The target was a bacterial HTH merR-type domain-containing protein.

Target sequence: MEKMYYSIGEVAQILGESTSLVRFWSTTFSDFIKPVRNKKGNRLFTAEDLATYKTIHHLVKERGLTLEGTKKRLKDNKEGEDRTVDIIASLNSIKSQLAEIKDMMG

Starting nanobody (VHH), numbered sequentially along the chain: QVQLQESGGGLVQPGGSLRLSCAASGSVSSISDVGWYRQAPGKQREPVAISLNDGSLWYAEPVKGRFTISRDNAQNKVYLQMNSLKPEDTAVYYCWLNNAATDRDSWGQGTQVTVSS

Predicted structure:
Amino acid sequence: MEKMYYSIGEVAQILGESTSLVRFWSTTFSDFIKPVRNKKGNRLFTAEDLATYKTIHHLVKERGLTLEGTKKRLKDNKEGEDRTVDIIASLNSIKSQLAEIKDMMG
Amino acid sequence: QVQLQESGGGLVQPGGSLRLSCAASGSVSSISDVGWYRQAPGKQREPVAISLNDGSLWYAEPVKGRFTISRDNAQNKVYLQMNSLKPEDTAVYYCWLNNAATDRDSWGQGTQVTVSS
């Protein structure tokens, strides 16, 4: 069941890693992991942050990337996703225009 | 609430060595993870050597085998022994720690390391 927010301990448990590693990665990958803070000042991670942690964990622990290589992969993937979203929006616009032309011809 | 003061930086020739020291003061009883980051001109701050509270050590690939992090929990000090220094190691080095009680990172003011003939 997806939660709105995850604590450092919960992220660590899900990844099978220490809370120390989760904190270190939060600092290292701060461009991609954007926790909010509760009233006591503790970090809380969104489901998006958790997904980013899982991606980092896979790249580092399973694929053997360095932390710098992982940052580069995350940056490249974000830029590719943004471009893909733009392409899909353009394709949907073209599809709508073609449907209108077809109806007019019809 | 934790203050960090680095020392030991300076100018050194390629192949030389330096030992950085970081003294922590203030609310030091909750220090968990410690380490060193560096920032070269025009680049983002990057981790160099990290000593996690779970006992694990992490080193950036360019410094493996040349740099050694250690900590003295009794004196609340963190050290970075830097051997076989290269010009690309030139940067401002920052001491870093995480306070487990407040879940906050603390940073020192930085110490300049310059490796040049």

All structures and binding effects described here were predicted by computation, and none was measured.

## Variant 1: Asp33Pro

In the binder's CDR1, Asp33 hydrogen-bonded to target Ser20 and formed a salt bridge with target Arg23. With proline there, predicted binding was far stronger, and this variant became the baseline. Pro33 packed against both residues, while binder Asn53 gained hydrogen bonds to Ser20 and binder Asp54 lost its bond to target Ser18. A rigid, nonpolar ring may have seated the loops against this helix better than the charge did.

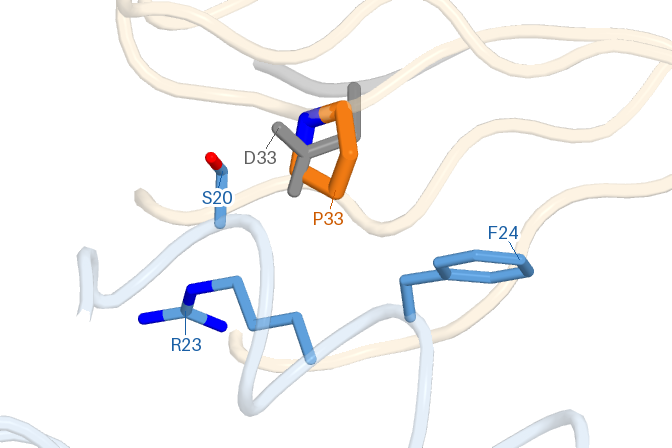
Asp33Pro, with the old side chain in gray, the new one in orange and target Ser20, Arg23 and Phe24 in blue. These views use one predicted model apiece and draw its polar contacts as dashes; the text counts only contacts that most of the models share.

## Variant 2: Asp103Tyr

Asp103 in CDR3 formed salt bridges with target Arg23, Arg37 and Arg43. Tyrosine lowered predicted affinity sharply and was discarded. No reliable binding arrangement emerged, probably because a bulky, neutral ring could not replace a carboxylate among the arginines.

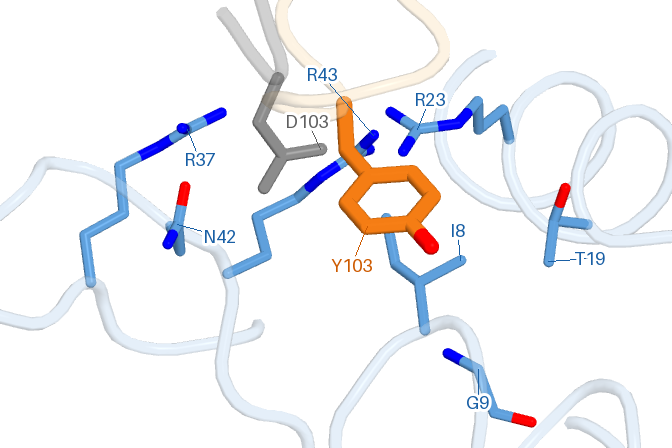
Asp103Tyr, overlaid on the baseline pose near target Arg23, Arg37 and Arg43.

## Variant 3: Pro33Ala/Asp105Glu

Pro33 rested against target Ser20 and Arg23, and Asp105 in CDR3 hydrogen-bonded to and packed against target Thr27. Changing both made the modelled interaction much weaker, so the baseline stood. Ala33 only grazed Ser20, and Glu105 kept the hydrogen bond without the packing. Losing the proline ring was a plausible cause, although the mutations were not separated.

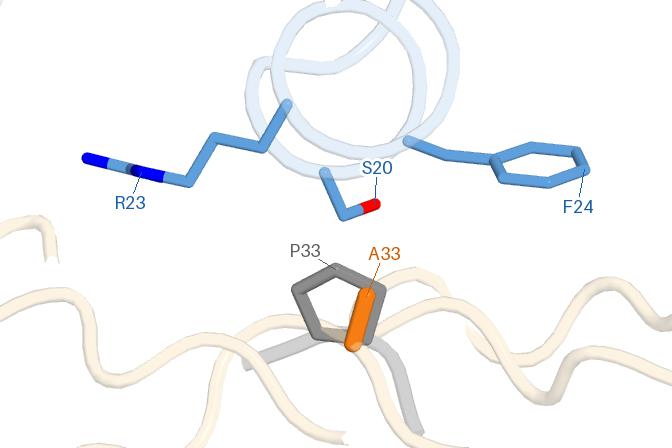
Pro33Ala beside target Ser20, Arg23 and Phe24.

## Variant 4: Asn53Asp/Asp105Glu

Asn53 in CDR2 hydrogen-bonded to target Ser20, as Asp105 did to target Thr27. Predicted binding was essentially unchanged, and neither mutation was kept. Asp53 extended its hydrogen bonding to target Ser18 and Thr19, while Glu105 again lost the packing against Thr27. The effects may have cancelled, or the added bonds may have merely replaced bonds to water.

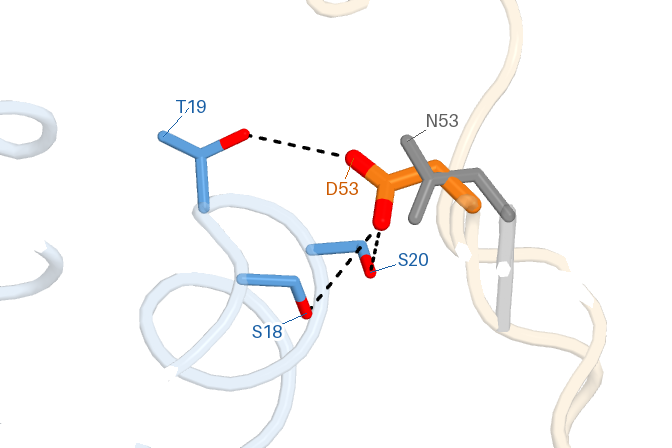
Asn53Asp with target Ser18, Thr19 and Ser20.

## Variant 5: Leu52Asn/Thr102Ile

Leu52 in CDR2 lay against target Ser20, Leu21 and Phe24, whereas Thr102 in CDR3 hardly reached target Gly41. The pair gave far lower predicted affinity and was dropped. The binder could not be placed with confidence. Putting a polar amide on a largely hydrophobic patch seemed the likelier problem, but Thr102Ile could have contributed.

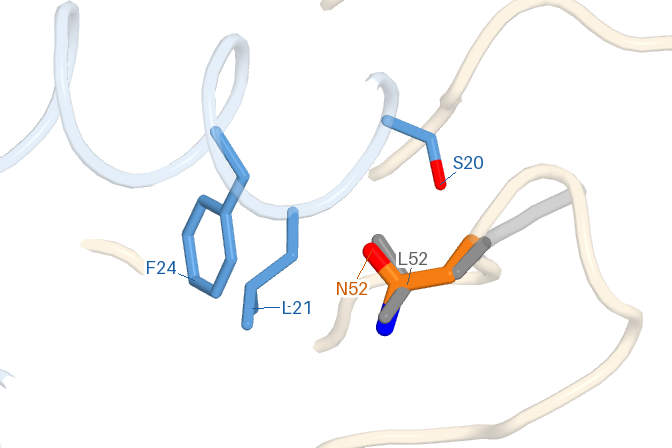
Leu52Asn, superimposed on the baseline pose beside target Ser20, Leu21 and Phe24.

## Variant 6: Asn98Val/Arg104Ser

Within CDR3, Asn98 hydrogen-bonded to target Arg23 and Arg43, and Arg104 sat against the like-charged target Arg37. Predicted binding became stronger, and both mutations joined Pro33 in the baseline. Val98 retained packing against Arg23, and Ser104 only brushed Arg37. Elsewhere in the binder, Pro33 reached target Phe24, and Asp105 gained a salt bridge to Arg43 while losing its packing against target Thr27. Relief of charge repulsion and the new salt bridge may both have helped, but neither mutation could be credited alone.

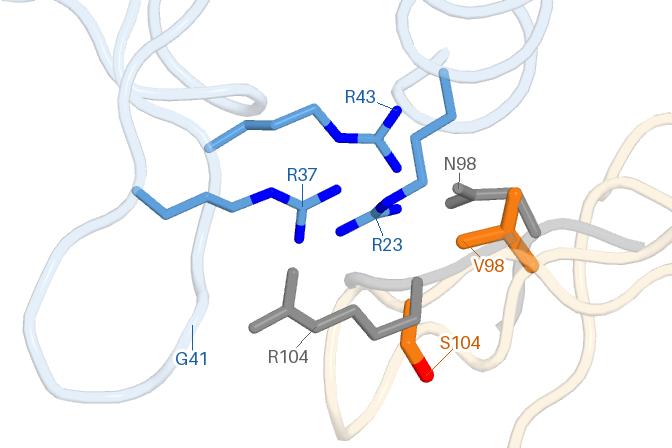
Asn98Val/Arg104Ser among target Arg23, Arg37, Gly41 and Arg43.

## Variant 7: Ile50Pro

Ile50 in CDR2 packed against target Phe24. Proline weakened the modelled interaction, so isoleucine stayed. Pro50 still touched Phe24, and the contacts did not explain the loss. Because proline lacks a backbone NH, it may have disturbed the binder's strand here.

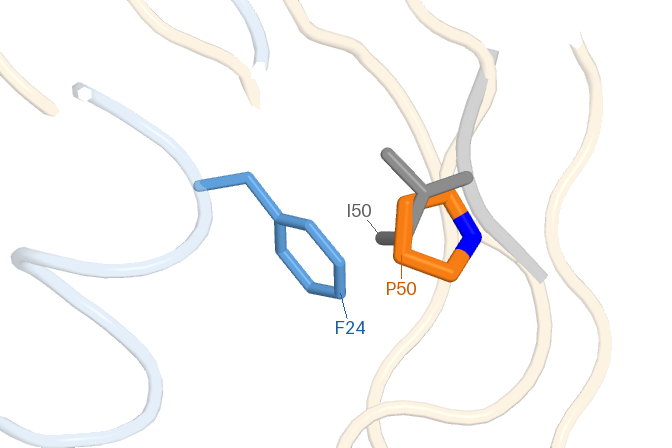
Ile50Pro next to target Phe24.

## Variant 8: Pro33Asp/Asn53Lys

Pro33 contacted target Ser20, Arg23 and Phe24, and Asn53 hydrogen-bonded to that same serine. Predicted affinity fell steeply, and the baseline was retained. Asp33 hydrogen-bonded to Ser20 but lacked proline's wider packing, Lys53 scarcely met Ser20, and binder Leu52 came away from Phe24. A new hydrogen bond from binder Gln44 to target Asp31 apparently could not offset these losses along the helix.

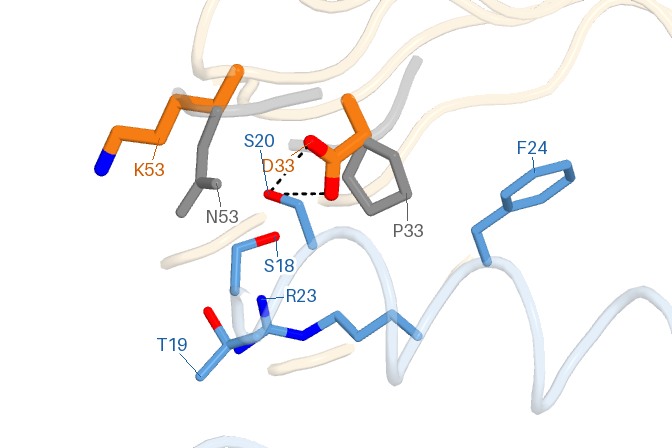
Pro33Asp/Asn53Lys facing target Ser20, Arg23 and Phe24.

## Variant 9: Ser104Leu

Ser104 in CDR3 made only glancing contact with target Arg37. Leucine left predicted affinity about where it was and was not adopted. It engaged Arg37 no more than serine had, suggesting that extra hydrophobic bulk had little to rest on.

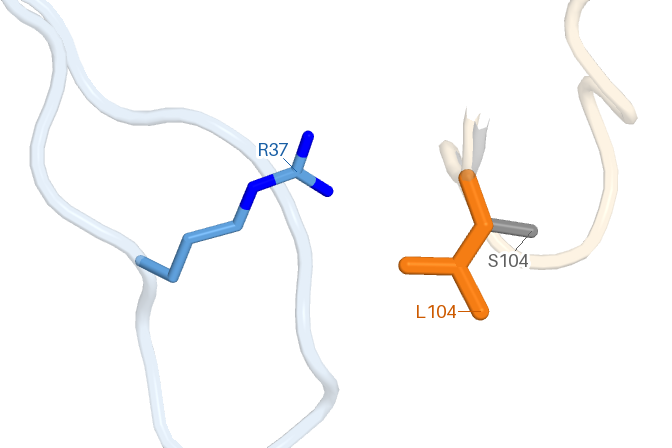
Ser104Leu near target Arg37.

## Variant 10: Ser32Ala

Ser32 in CDR1 lay at the fringe of target Ser20 and Arg23. The modelled interaction held steady with alanine, and the baseline kept serine. Ala32 was equally peripheral, so the hydroxyl probably contributed little.

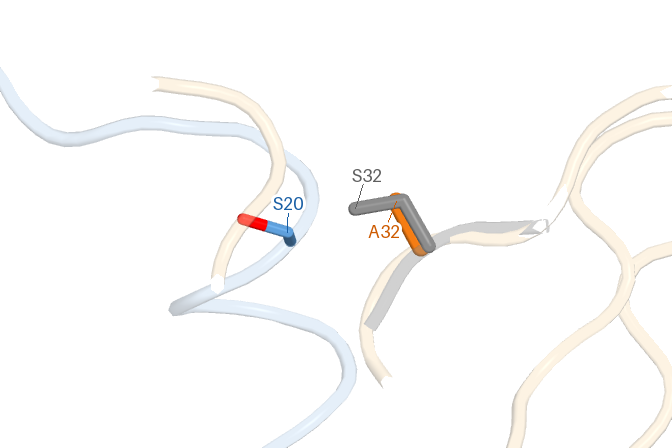
Ser32Ala alongside target Ser20.

## Variant 11: Val98Trp

Val98 in CDR3 leaned on target Arg23. Predicted binding was weaker with tryptophan, which was not carried forward. Trp98 also reached target Arg43, and binder Thr102 gained a backbone hydrogen bond to target Arg37. However, binder Asp103 lost its salt bridges to Arg23 and Arg37, and Pro33 lost its packing against target Phe24. The large ring seemed to add contacts at the expense of more valuable ones.

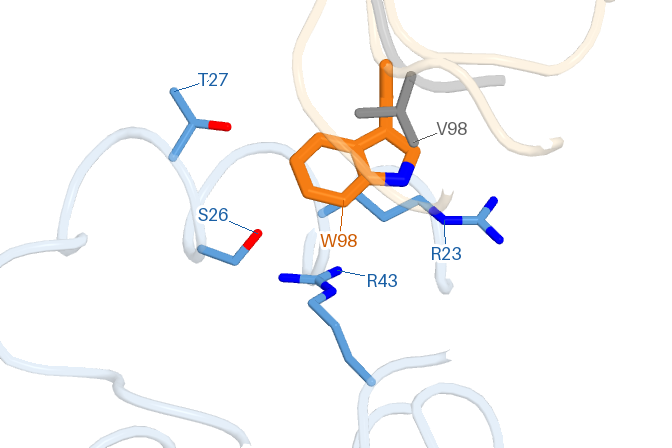
Val98Trp with target Arg23, Ser26, Thr27 and Arg43.

## Variant 12: Ile50Tyr/Asn53Thr

In CDR2, Ile50 touched target Phe24 and Asn53 hydrogen-bonded to target Ser20. Together the mutations greatly reduced predicted affinity, and both were set aside. There was no dependable pose to inspect. Tyrosine may have crowded Phe24, or threonine may have disrupted the bonding to Ser20.

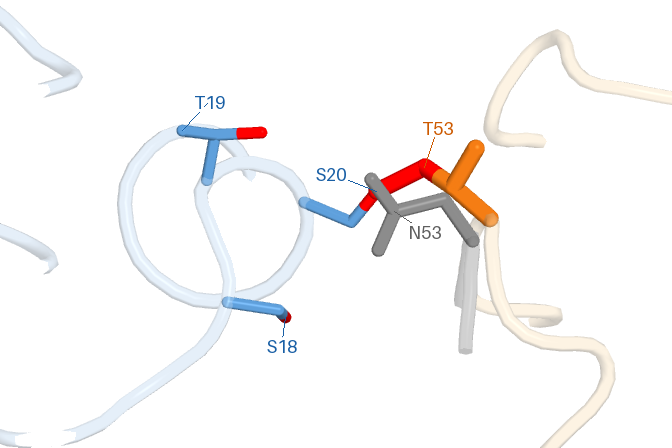
Asn53Thr beside target Ser18, Thr19 and Ser20.

## Variant 13: Pro33Asp/Val98Leu

Pro33 and Val98 both packed against target Arg23, with the proline also meeting target Ser20 and Phe24. The modelled interaction became far weaker, leaving the baseline in place. The binder's position was uncertain. Loss of the proline's packing could have been responsible, with the larger leucine possibly adding strain.

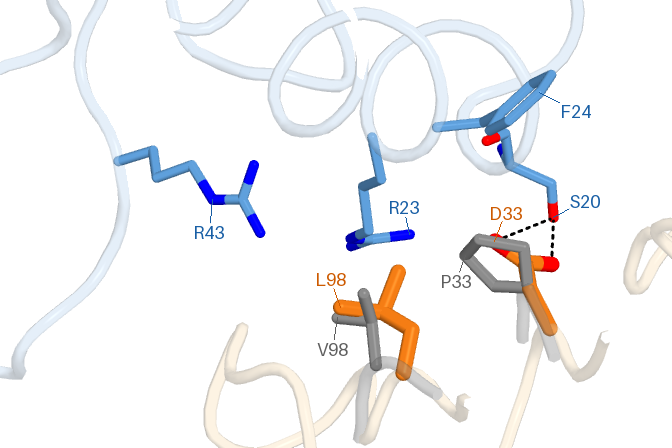
Pro33Asp/Val98Leu near target Ser20, Arg23, Phe24 and Arg43.

## Variant 14: Pro33Asp

This mutation alone restored the starting residue where Pro33 contacted target Ser20, Arg23 and Phe24. Predicted binding was much weaker, and proline remained. Asp33 hydrogen-bonded to Ser20 without recovering its original salt bridge. Binder Asp54 regained its bond to target Ser18, but Asn53 lost its backbone bond to Ser20, and binder Trp96 and Val98 lost their packing against Phe24 and Arg23, respectively. This largely mirrored variant 1 and suggested that proline helped position the surrounding residues.

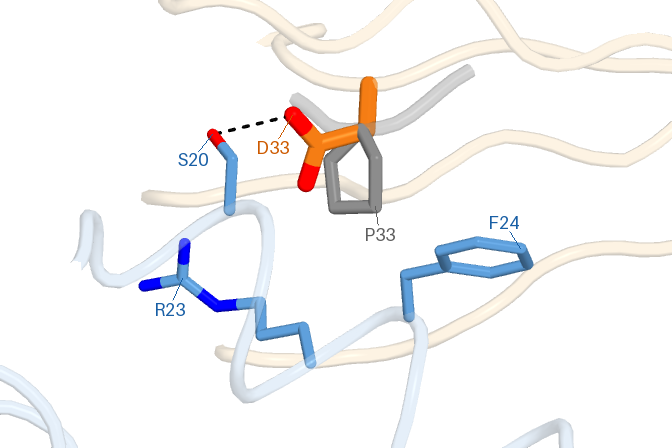
Pro33Asp with target Ser20, Arg23 and Phe24.

## Variant 15: Asp103Thr

Besides pairing with target Arg23, Arg37 and Arg43, Asp103 touched target Asn42 and hydrogen-bonded to the Arg43 backbone. Threonine brought a large drop in predicted affinity and was rejected. No convincing bound pose was found. Since a small polar residue fared poorly, as tyrosine had, the missing negative charge was a better shared explanation than size.

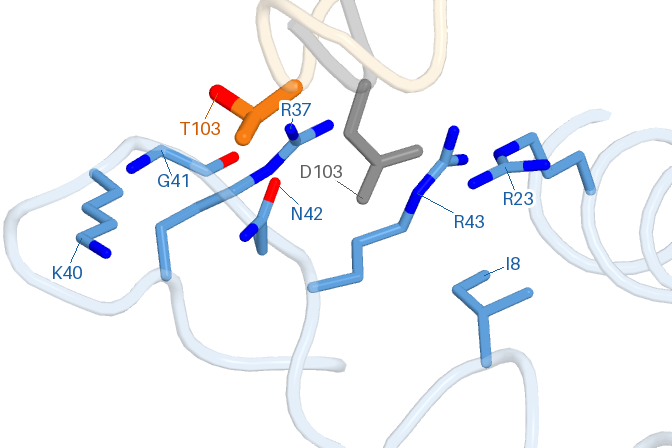
Asp103Thr, laid over the baseline pose among target Arg23, Arg37, Asn42 and Arg43.

## Variant 16: Leu52Trp/Trp96Gly

Leu52 covered target Ser20, Leu21 and Phe24, while Trp96 in CDR3 lay against target Phe24 and Thr27. Predicted binding weakened greatly, and neither mutation was retained. The complex was too uncertain to assign contacts. Crowding at position 52 and a cavity at position 96 could each have spoiled the fit around Phe24.

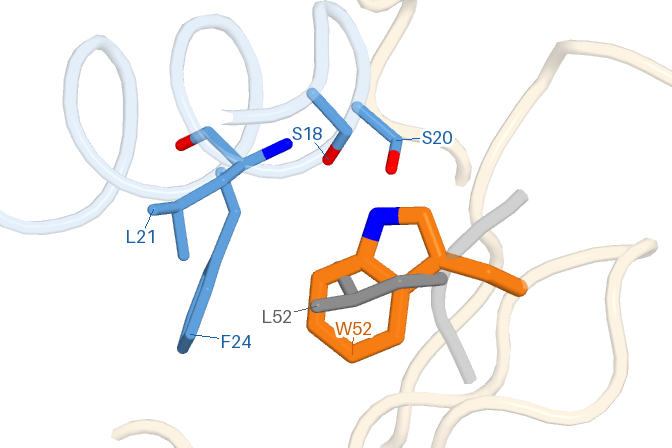
Leu52Trp, overlaid on the baseline pose near target Ser20, Leu21 and Phe24.

## Variant 17: Leu52His

Here Leu52, with its contacts to target Ser20, Leu21 and Phe24, was changed alone. Predicted affinity was far lower, so leucine stayed. The binder again lacked a trustworthy placement. Histidine's flat, polar ring was probably a poor match for a patch that accommodated an aliphatic side chain.

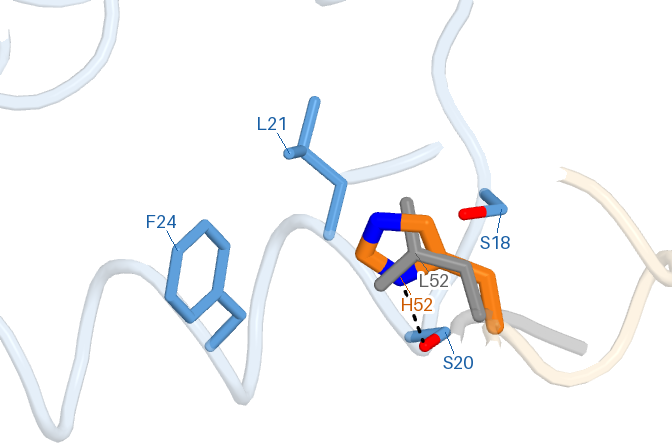
Leu52His facing target Ser18, Ser20, Leu21 and Phe24.

## Variant 18: Leu52Phe/Asp54Ser

Leu52 occupied the same patch, and its CDR2 neighbor Asp54 only skimmed target Ser18. The modelled interaction got weaker, and the pair was not kept. Phe52 preserved leucine's contacts, but Ser54 had no consistent target contact and binder Asn53 lost its backbone hydrogen bond to target Ser20. Phenylalanine may have supplied suitable hydrophobicity while nudging the loop, though Asp54Ser could also have been responsible.

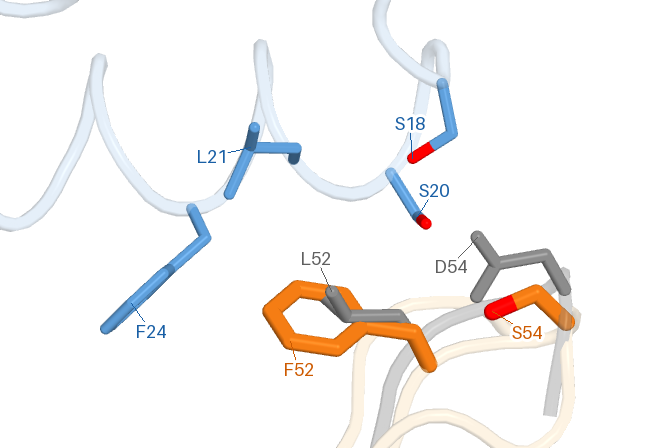
Leu52Phe/Asp54Ser beside target Ser18, Ser20, Leu21 and Phe24.

## Variant 19: Ser104Ala

Ser104 lay just within reach of target Arg37. Alanine made no appreciable difference to predicted binding, and the baseline stood. Ala104 remained marginal, although binder Gln44 gained a hydrogen bond to target Asp31 and binder Asp105 a salt bridge to Arg37. As with leucine, the position appeared tolerant of a neutral replacement.

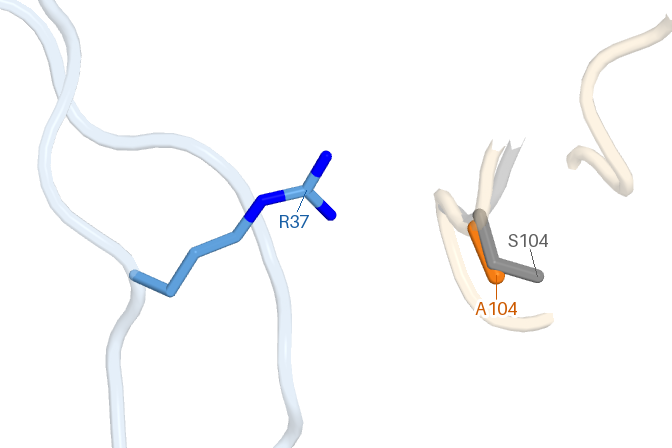
Ser104Ala next to target Arg37.

## The resulting design

The best design overall was variant 6, which carried Asp33Pro/Asn98Val/Arg104Ser. Its predicted binding was far stronger than that of the starting nanobody, and its interface was modelled with confidence.

Final sequence: QVQLQESGGGLVQPGGSLRLSCAASGSVSSISPVGWYRQAPGKQREPVAISLNDGSLWYAEPVKGRFTISRDNAQNKVYLQMNSLKPEDTAVYYCWLVNAATDSDSWGQGTQVTVSS

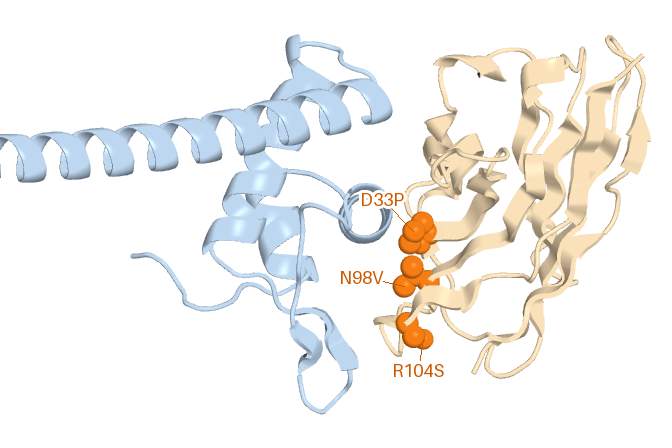
The whole final complex, with the target in pale blue, the binder in pale orange and the side chains that differ from the start as orange spheres.

## What the target wants from a binder

Along the target helix bearing Ser20, Leu21, Arg23 and Phe24, the predictions favored compact, nonpolar binder residues. Proline at 33 had the clearest support, since introducing it and reverting it had large, opposite effects. Leucine at 52 and isoleucine at 50 were preferred over every alternative tried. Binder Asn53 supplied hydrogen bonds to Ser20, which aspartate also preserved in a paired variant. Binder Pro47, Trp58 and Trp96 completed the packing around Phe24, although none was tested alone.

At the cluster of target Arg23, Arg37 and Arg43, the predictions favored a negatively charged aspartate at binder position 103, with Asp105 also pairing with Arg43. They favored a modest side chain such as valine at 98 together with a neutral residue at 104, where serine, alanine and leucine were comparable. Position 32 accepted either serine or alanine.

The predictions argued against removing the charge at 103, returning aspartate to 33, placing proline at 50 or tryptophan at 98, and using polar or aromatic residues at 52, where only histidine was tested alone. Extra contacts were an unreliable guide, and predicted affinity was highest when both the helix packing and the Asp103 salt bridges stayed intact.